Editing a nanobody against the penicillinase repressor

The target is a bacterial penicillinase repressor.

Target sequence: MPKRLDRQLTDLELELMQLVWRLGECTIRDVYEALPQGRDLAYTTVATMIKILEQKGAVTCQKKDRAITVKPRIERSQYESASLRHLNERVFQGDATTMVTRLLDESELTVEELKSLRKLLDERLRS

Starting nanobody, numbered sequentially along the chain: QVQLQESGGGLVEAGGSLRLSCLGSGLIKSLIDMGWFRQAPGKEREFVASIATVDGSTNYADSVKGRFTISRDNAKNTVYLQMSSLKPEDTAVYYCAGEYFTGDYVWGQGTQVTVSS

Predicted complex (target, then binder):
């Protein structure tokens, strides 16, 4: 697995990647038009950022019917897992319990969300 | 908490064939690529082959193209390296590797391949 360009996504790259995950197979125009109302990005900026996402291996691009088709090359869960592992190792020194504790402290979880987390923990304890 | 375990190494005559296996356990779906590296005595670990998790696309080092084939069996969580037309220069410890999107790797313990002339 040869080393590629720095694959950490900037905030803007991730914003666009979120749109690509939601849209699935789409065009660059589709990504541009999916921006929230009031988001001030030029089309050319969006196109440049999609190219960067391709260089980082996050999307694939193909010319199809005179447009560039974009689709995710990685799943959202793969990005989430890689990012959490990286954070756990680099910031929390492998101490996952502390990482989860900090997340719970900083989060405003509803009672329903807490119940869902308890259910997940119970399931893991039975495995 | 991905763990990788290689098997299938051994001694083989030049021109022969060998198939390495890499069994993955844990959250292997989190990896974007799985593949193989090798390290000969006194040399740096070098890339051999990889297979992408999502679309199955493959990549090979120039030194092994046409001789080695990487493949995957998702039902068994196993990645294979089929090696043919082996040369003494292929002698090395072969490592299974998995790559996260961040560029971090997880490694197996390695399996020795020795090609005699």
């Amino acid at each position: 697995m040869p080393k590629r360009l720095d694959r950490q996504l900037t905030d803007l790259e991730l914003e666009l990647m979120q749109l690509v995950w939601r849209l699935g197979e789409c065009t660059i125009r589709d990504v541009y038009e999916a921006l929230p109302q009031g988001r001030d990005l030029a089309y050319t900026t969006v196109a440049t950022m999609i190219k960067i996402l391709e260089q980082k291996g996050a999307v694939t691009c193909q010319k199809k019917d005179r447009a560039i088709t974009v689709k995710p090359r990685i799943e959202r869960s793969q990005y989430e897992s890689a990012s959490l592992r990286h954070l756990n190792e680099r910031v929390f020194q492998g101490d996952a319990t502390t990482m989860v504790t900090r997340l719970l402290d900083e989060s405003e979880l509803t009672v329903e969300e807490l119940k869902s987390l308890r259910k997940l923990l119970d399931e893991r304890l039975r495995s | 908490q991905v763990q990788l375990q290689e098997s299938g190494g051994g001694l083989v005559e030049a021109g022969g064939s060998l198939r390495l296996s890499c069994l993955g356990s844990g959250l292997i779906k989190s990896l974007i690529d799985m593949g193989w590296f090798r390290q000969a005595p006194g040399k740096e670990r070098e890339f051999v082959a990889s297979i992408a998790t999502v679309d199955g696309s493959t990549n090979y080092a120039d030194s092994v193209k046409g001789r080695f084939t990487i493949s995957r069996d998702n039902a068994k969580n196993t990645v294979y390296l089929q090696m043919s037309s082996l040369k003494p220069e292929d002698t090395a410890v072969y490592y299974c590797a998995g790559e996260y999107f961040t560029g971090d790797y997880v490694w197996g313990q390695g399996t020795q391949v020795t090609v005699s002339s």

Every structure here, and every effect of an edit on binding, is inferred from a computational prediction rather than measured.

Round 1 tries E99N/F101H/T102Y in the nanobody's CDR3 loop and scores far below the starting design. Originally, binder Glu99 forms a salt bridge with target Arg7. Binder Phe101 hydrogen-bonds to that arginine through backbone and nestles among target Leu9, Lys56, Ala58, Ile74 and Tyr79, while binder Thr102 rests against target Ala82 and His86. The edited nanobody cannot be placed reliably. Losing both a charge pair and a hydrophobic ring is a plausible cause. The starting sequence remains the working design.

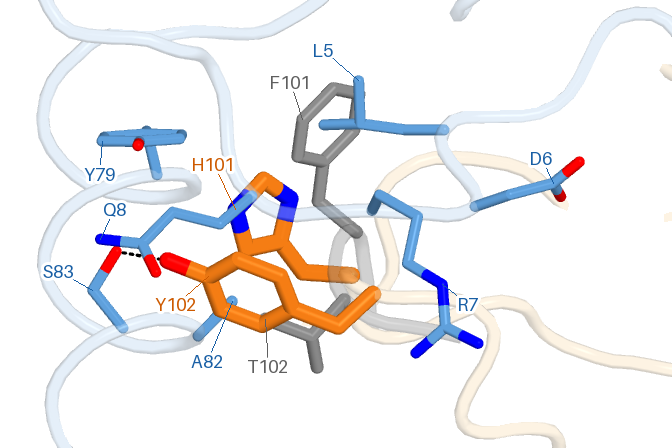
F101H/T102Y near target Arg7, Tyr79 and Ala82, with old side chains gray, new ones orange and target residues blue. The close-ups each come from a single predicted structure, whose polar contacts are dashed; the discussion ignores those that don't recur across predictions.

Round 2 makes the CDR3 edits T102M/G103D, and computed binding goes up. The longer, flexible binder Met102 keeps threonine's contacts and also reaches target Gln8, Tyr79 and Ser83. Where glycine only grazed target Arg7, binder Asp103 forms a salt bridge. Nearby, binder Asp104 trades its bonds to target His86 and Arg90 for a salt bridge with Arg85. Fuller packing and charge pairing could both contribute, and both edits enter the working design.

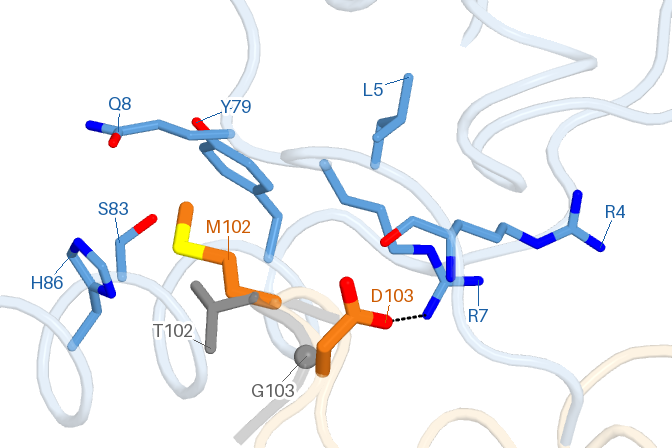
T102M/G103D with target Arg7, Gln8, Tyr79, Ser83 and His86.

In round 3, D33E/Y100R/M102S is predicted to impair binding. In CDR1, Glu33 preserves aspartate's salt bridge with target Arg73. Binder Arg100, however, puts a positive charge beside target Arg85, where tyrosine offered a neutral ring, and the small binder Ser102 gives up methionine's broad packing. Repulsion and lost surface contact are both likely costs. The edits are dropped.

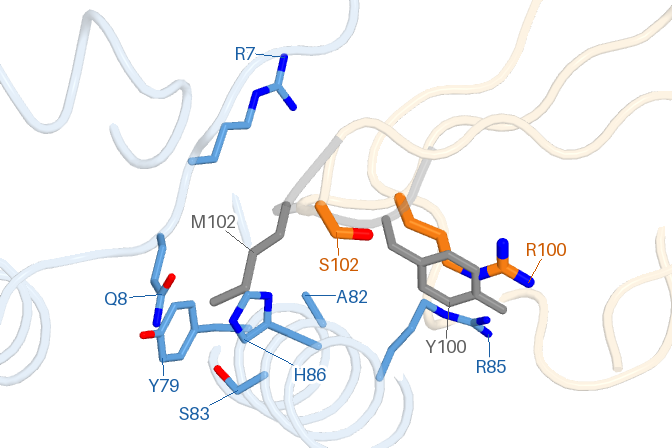
M102S/Y100R with target Tyr79, Ala82 and Arg85.

Round 4 combines CDR1 and CDR3 edits in I32F/D33N/F101I, which comes out behind in the prediction. The nanobody shifts, with its Phe32 meeting target Arg7, Gly57 and Ile74, where isoleucine met Ile74 and Gln78. The neutral binder Asn33 loses the salt bridge to target Arg73. Binder Ile101 contacts target Gln78 and Ala82 but no longer Leu9, Lys56 or Ala58, and the backbone hydrogen bond to Arg7 disappears. Hydrophobic side chains of different shapes may not be interchangeable here. None of the edits is kept.

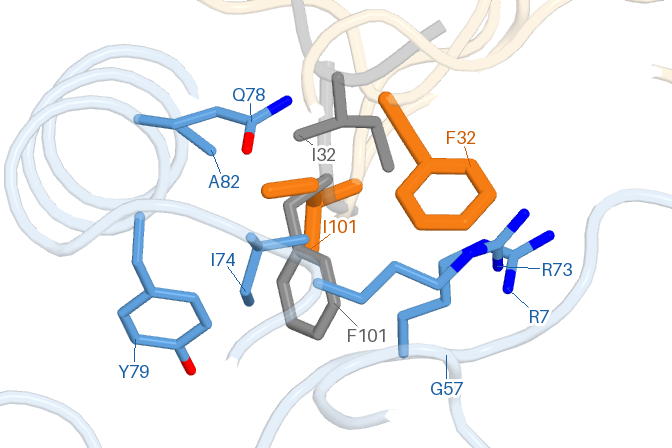
F101I/I32F among target Arg7, Gly57, Ile74 and Tyr79.

Round 5, G98V/E99D in CDR3, gives a predicted loss. Neither glycine nor valine at binder position 98 holds a contact with the target. Binder Asp99 retains the salt bridge to target Arg7 and adds one to Arg4, but the nanobody moves, and CDR1 loses hydrogen bonds to target Gln78 and Ser81. The extra charge pair apparently fails to pay for this rearrangement, and the working design stands.

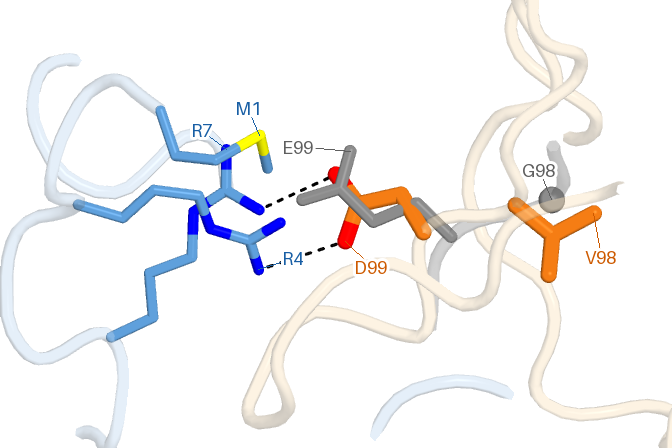
E99D/G98V with target Met1, Arg4 and Arg7.

Round 6 introduces S30D/D103E/Y105D across CDR1 and CDR3 and is predicted to improve binding. At binder position 103, the longer glutamate lies against target Arg85 and pairs with its charge, whereas aspartate paired with Arg7. Binder Asp30 gives up serine's hydrogen bond to target Ser81, and binder Asp105 loses tyrosine's contact with target Met1. Elsewhere, binder Asp55 and Glu99 gain salt bridges to target Lys71 and Arg73, respectively. A more acidic nanobody may suit this basic surface. All three edits are carried forward.

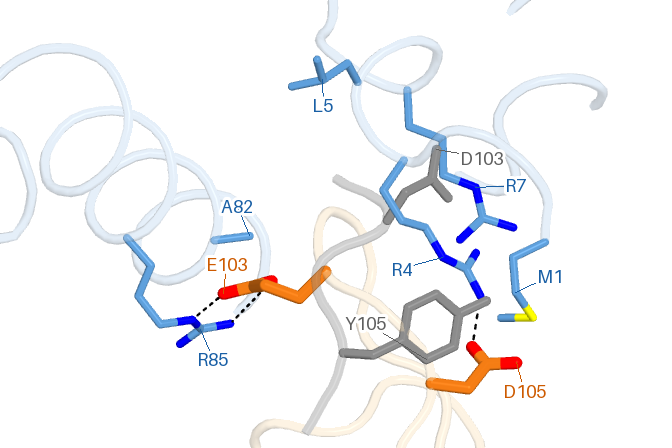
D103E/Y105D with target Met1, Arg7 and Arg85.

With D33L/D105E in round 7, computed binding goes down sharply. Binder Leu33 has no charge to sustain the salt bridge with target Arg73, and binder Glu105, replacing an aspartate with no stable partner, merely brushes target Arg4. The nanobody shifts and also loses its bridge to target Lys71. As in round 4, removing the acid at binder position 33 is a likely contributor. Both edits are discarded.

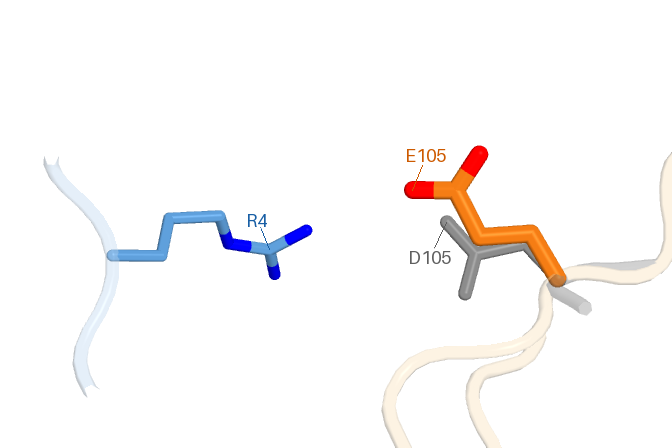
D105E near target Arg4, with the old binder laid onto the new pose.

Round 8 tests I32V/T53W, which scores above the working design. In CDR2, threonine scarcely reached target Glu75 and Gln78. The large binder Trp53 lies against both and hydrogen-bonds to the glutamate. The smaller binder Val32 keeps target Ile74 but releases Gln78. Tryptophan's added surface is an appealing explanation, although the valine may matter too. Both join the working design.

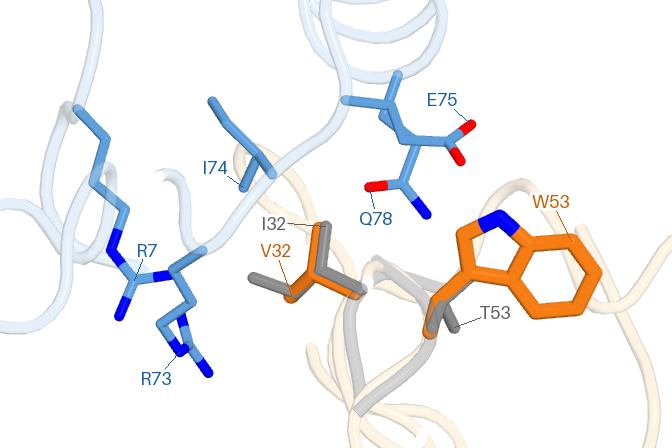
I32V/T53W with target Ile74, Glu75 and Gln78.

Round 9 brings V32L/D104Y and a large predicted loss. Binder Leu32 leaves valine's partner, target Ile74, for Arg7, Gly57 and Arg73. In CDR3, Tyr104 engages target Pro2 and Arg4, where aspartate touched Lys3. The nanobody is displaced, and both backbone hydrogen bonds from CDR1 to target Gln78 break. The added bulk may be incompatible with the earlier seating, and neither edit is retained.

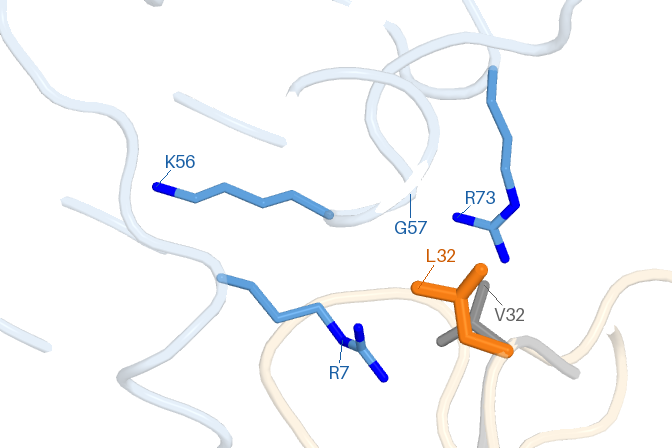
V32L near target Arg7, Gly57 and Arg73, with the old binder superimposed on the new pose.

In round 10, K29S/A52L comes out ahead in the prediction. CDR1 position 29 bonds to target Gln78 through backbone, so serine preserves the contact that lysine made. In CDR2, Leu52 reaches target Arg73, which alanine did not. Binder Val32 also gains contact with that arginine, while binder Trp53 slips off target Gln78. Arginine has a nonpolar stretch below its charged tip, and covering it may help. The working design takes both edits.

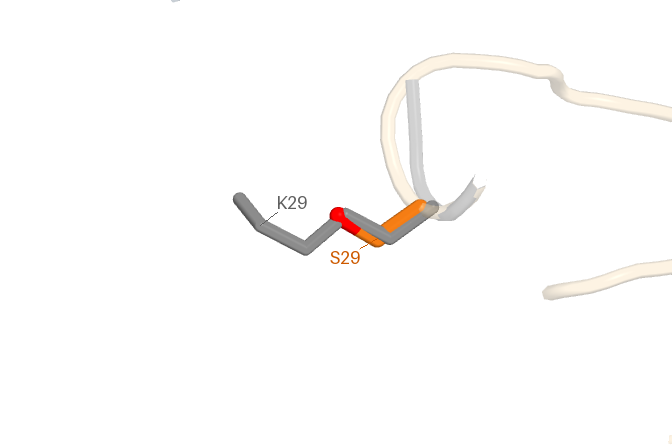
K29S, with no target residue close enough to be drawn.

Round 11 makes D55E/F101L and scores far below the working design. In CDR2, Glu55 maintains aspartate's salt bridge to target Lys71. Binder Leu101 keeps the backbone hydrogen bond to target Arg7 and picks up Ala82, but loses the ring's contacts with target Lys56, Gly57, Ala58 and Ile74. This suggests that leucine cannot fill the space occupied by a broad, flat phenylalanine. The pair is set aside.

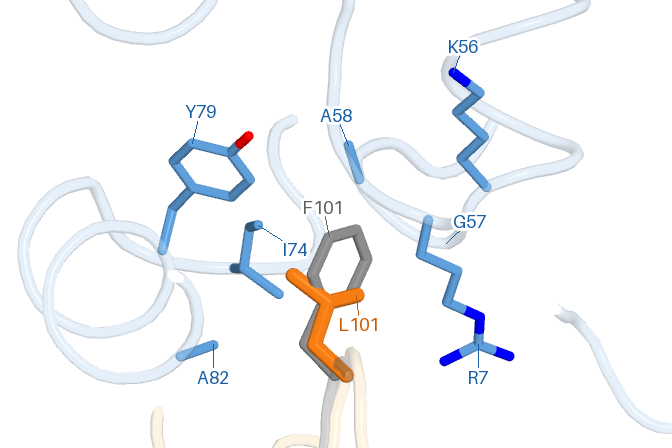
F101L among target Arg7, Lys56, Gly57, Ala58, Ile74 and Tyr79.

Round 12, E99W/F101G, is predicted to impair binding severely. No trustworthy arrangement of the complex emerges, so only the old contacts offer clues. Binder Trp99 cannot reproduce glutamate's salt bridges to target Arg7 and Arg73, and binder Gly101 has no side chain to replace the ring. As in round 1, changing these positions together appears to undo the core of the interface. The working design is unchanged.

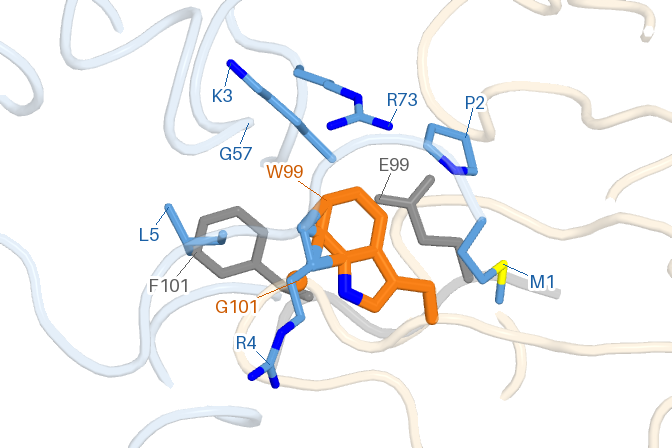
F101G/E99W with target Met1 through Leu5, Gly57 and Arg73.

Round 13 tries S29P/L52T, and computed binding goes down. Binder Pro29 retains the backbone hydrogen bond to target Gln78, while the shorter, more polar binder Thr52 hardly reaches leucine's partner, target Arg73. A new hydrogen bond joins binder Ser57 to target Lys71, but lost packing or proline's constraint on the loop may outweigh it. These edits are dropped.

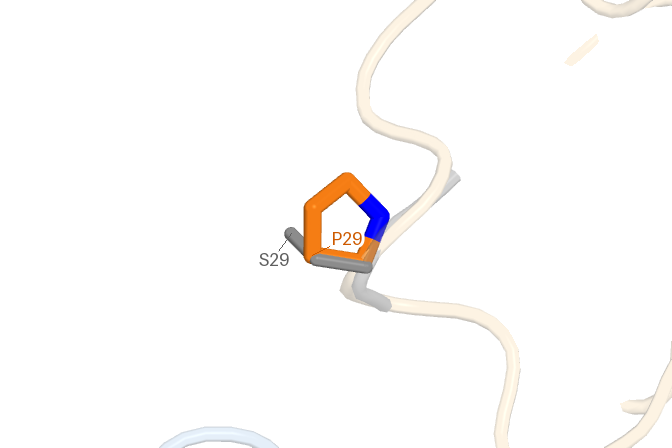
S29P, with no target residue near enough to appear.

In round 14, S29K/V32I/M102T restores three starting residues and comes out behind in the prediction. Binder Lys29 keeps the backbone bond to target Gln78, and binder Ile32 exchanges target Arg73 for Gln78 while holding Ile74. Binder Thr102 contacts only target Arg7, surrendering methionine's reach to Gln8, Tyr79, Ala82 and Ser83. This echoes round 3, though neither round isolates the methionine. The reversions are not kept.

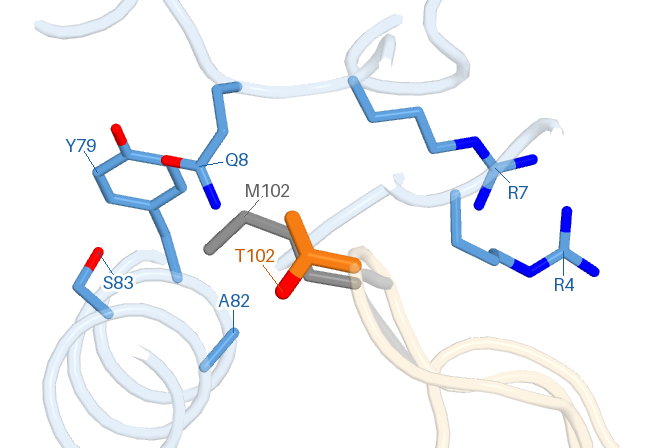
M102T with target Arg7, Gln8, Tyr79, Ala82 and Ser83.

Round 15 edits CDR2 with W53L/V54L, for a predicted loss. Binder Leu54 adds target Pro72 and Ile74 to valine's contacts with Arg73 and Glu75, but binder Leu53 loses tryptophan's hold on target Glu75. Wider contact at one position seemingly cannot replace the large ring next door, and both edits are left out.

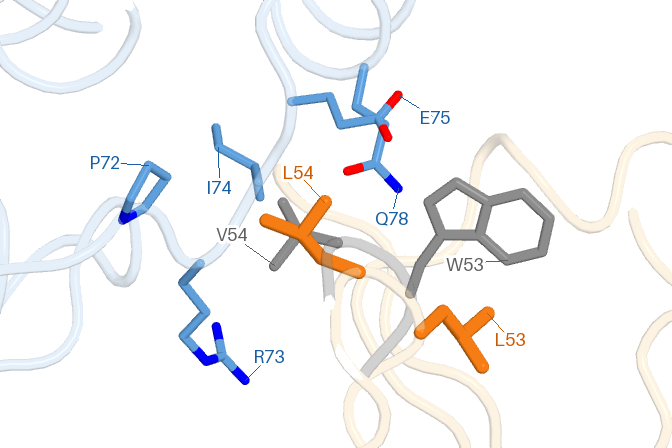
V54L/W53L with target Pro72, Arg73, Ile74 and Glu75.

The best design overall is the working design from round 10, carrying K29S/S30D/I32V/A52L/T53W/T102M/G103E/Y105D. Its modelled interface is confident, and its predicted binding is far better than that of the starting nanobody.

Final sequence: QVQLQESGGGLVEAGGSLRLSCLGSGLISDLVDMGWFRQAPGKEREFVASILWVDGSTNYADSVKGRFTISRDNAKNTVYLQMSSLKPEDTAVYYCAGEYFMEDDVWGQGTQVTVSS

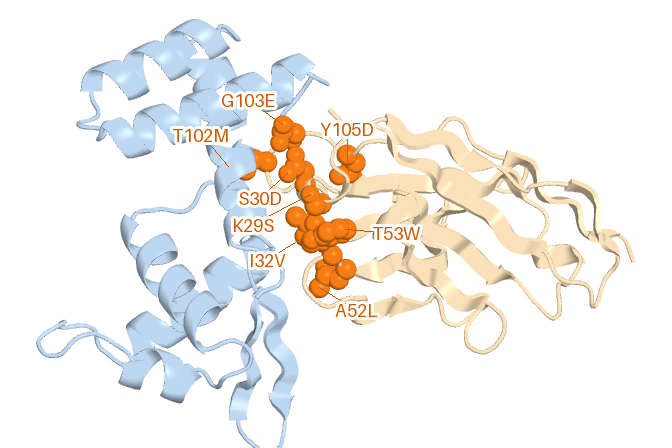
The whole final complex, with the target pale blue, the binder pale orange and side chains that differ from the start as orange spheres.

Against this target, the predictions favor a hydrophobic core surrounded by acidic side chains, although every round combines edits and each position's role remains an inference. In the core, they favor an aromatic binder Phe101 against target Lys56 through Ala58, Ile74 and Tyr79, with a long binder Met102 reaching the target helix at Ala82 and Ser83. Around it, they favor binder Glu99 pairing with target Arg7 and Arg73, binder Asp33 with target Arg73, binder Asp55 with target Lys71, and binder Asp30 and Glu103 with target Arg85. A compact binder Val32, together with Leu52, Trp53 and Val54, covers target Arg73 through Glu75, while binder positions 29 and 31 hold target Gln78 by backbone hydrogen bonds.

The predictions disfavor designs that replace binder Phe101, remove the acid at binder position 33 or 99, shrink binder residue 52, 53 or 102, enlarge binder residue 32, or set a positive charge beside target Arg85. They also disfavor new contacts that come at the cost of pulling CDR1 away from target Gln78.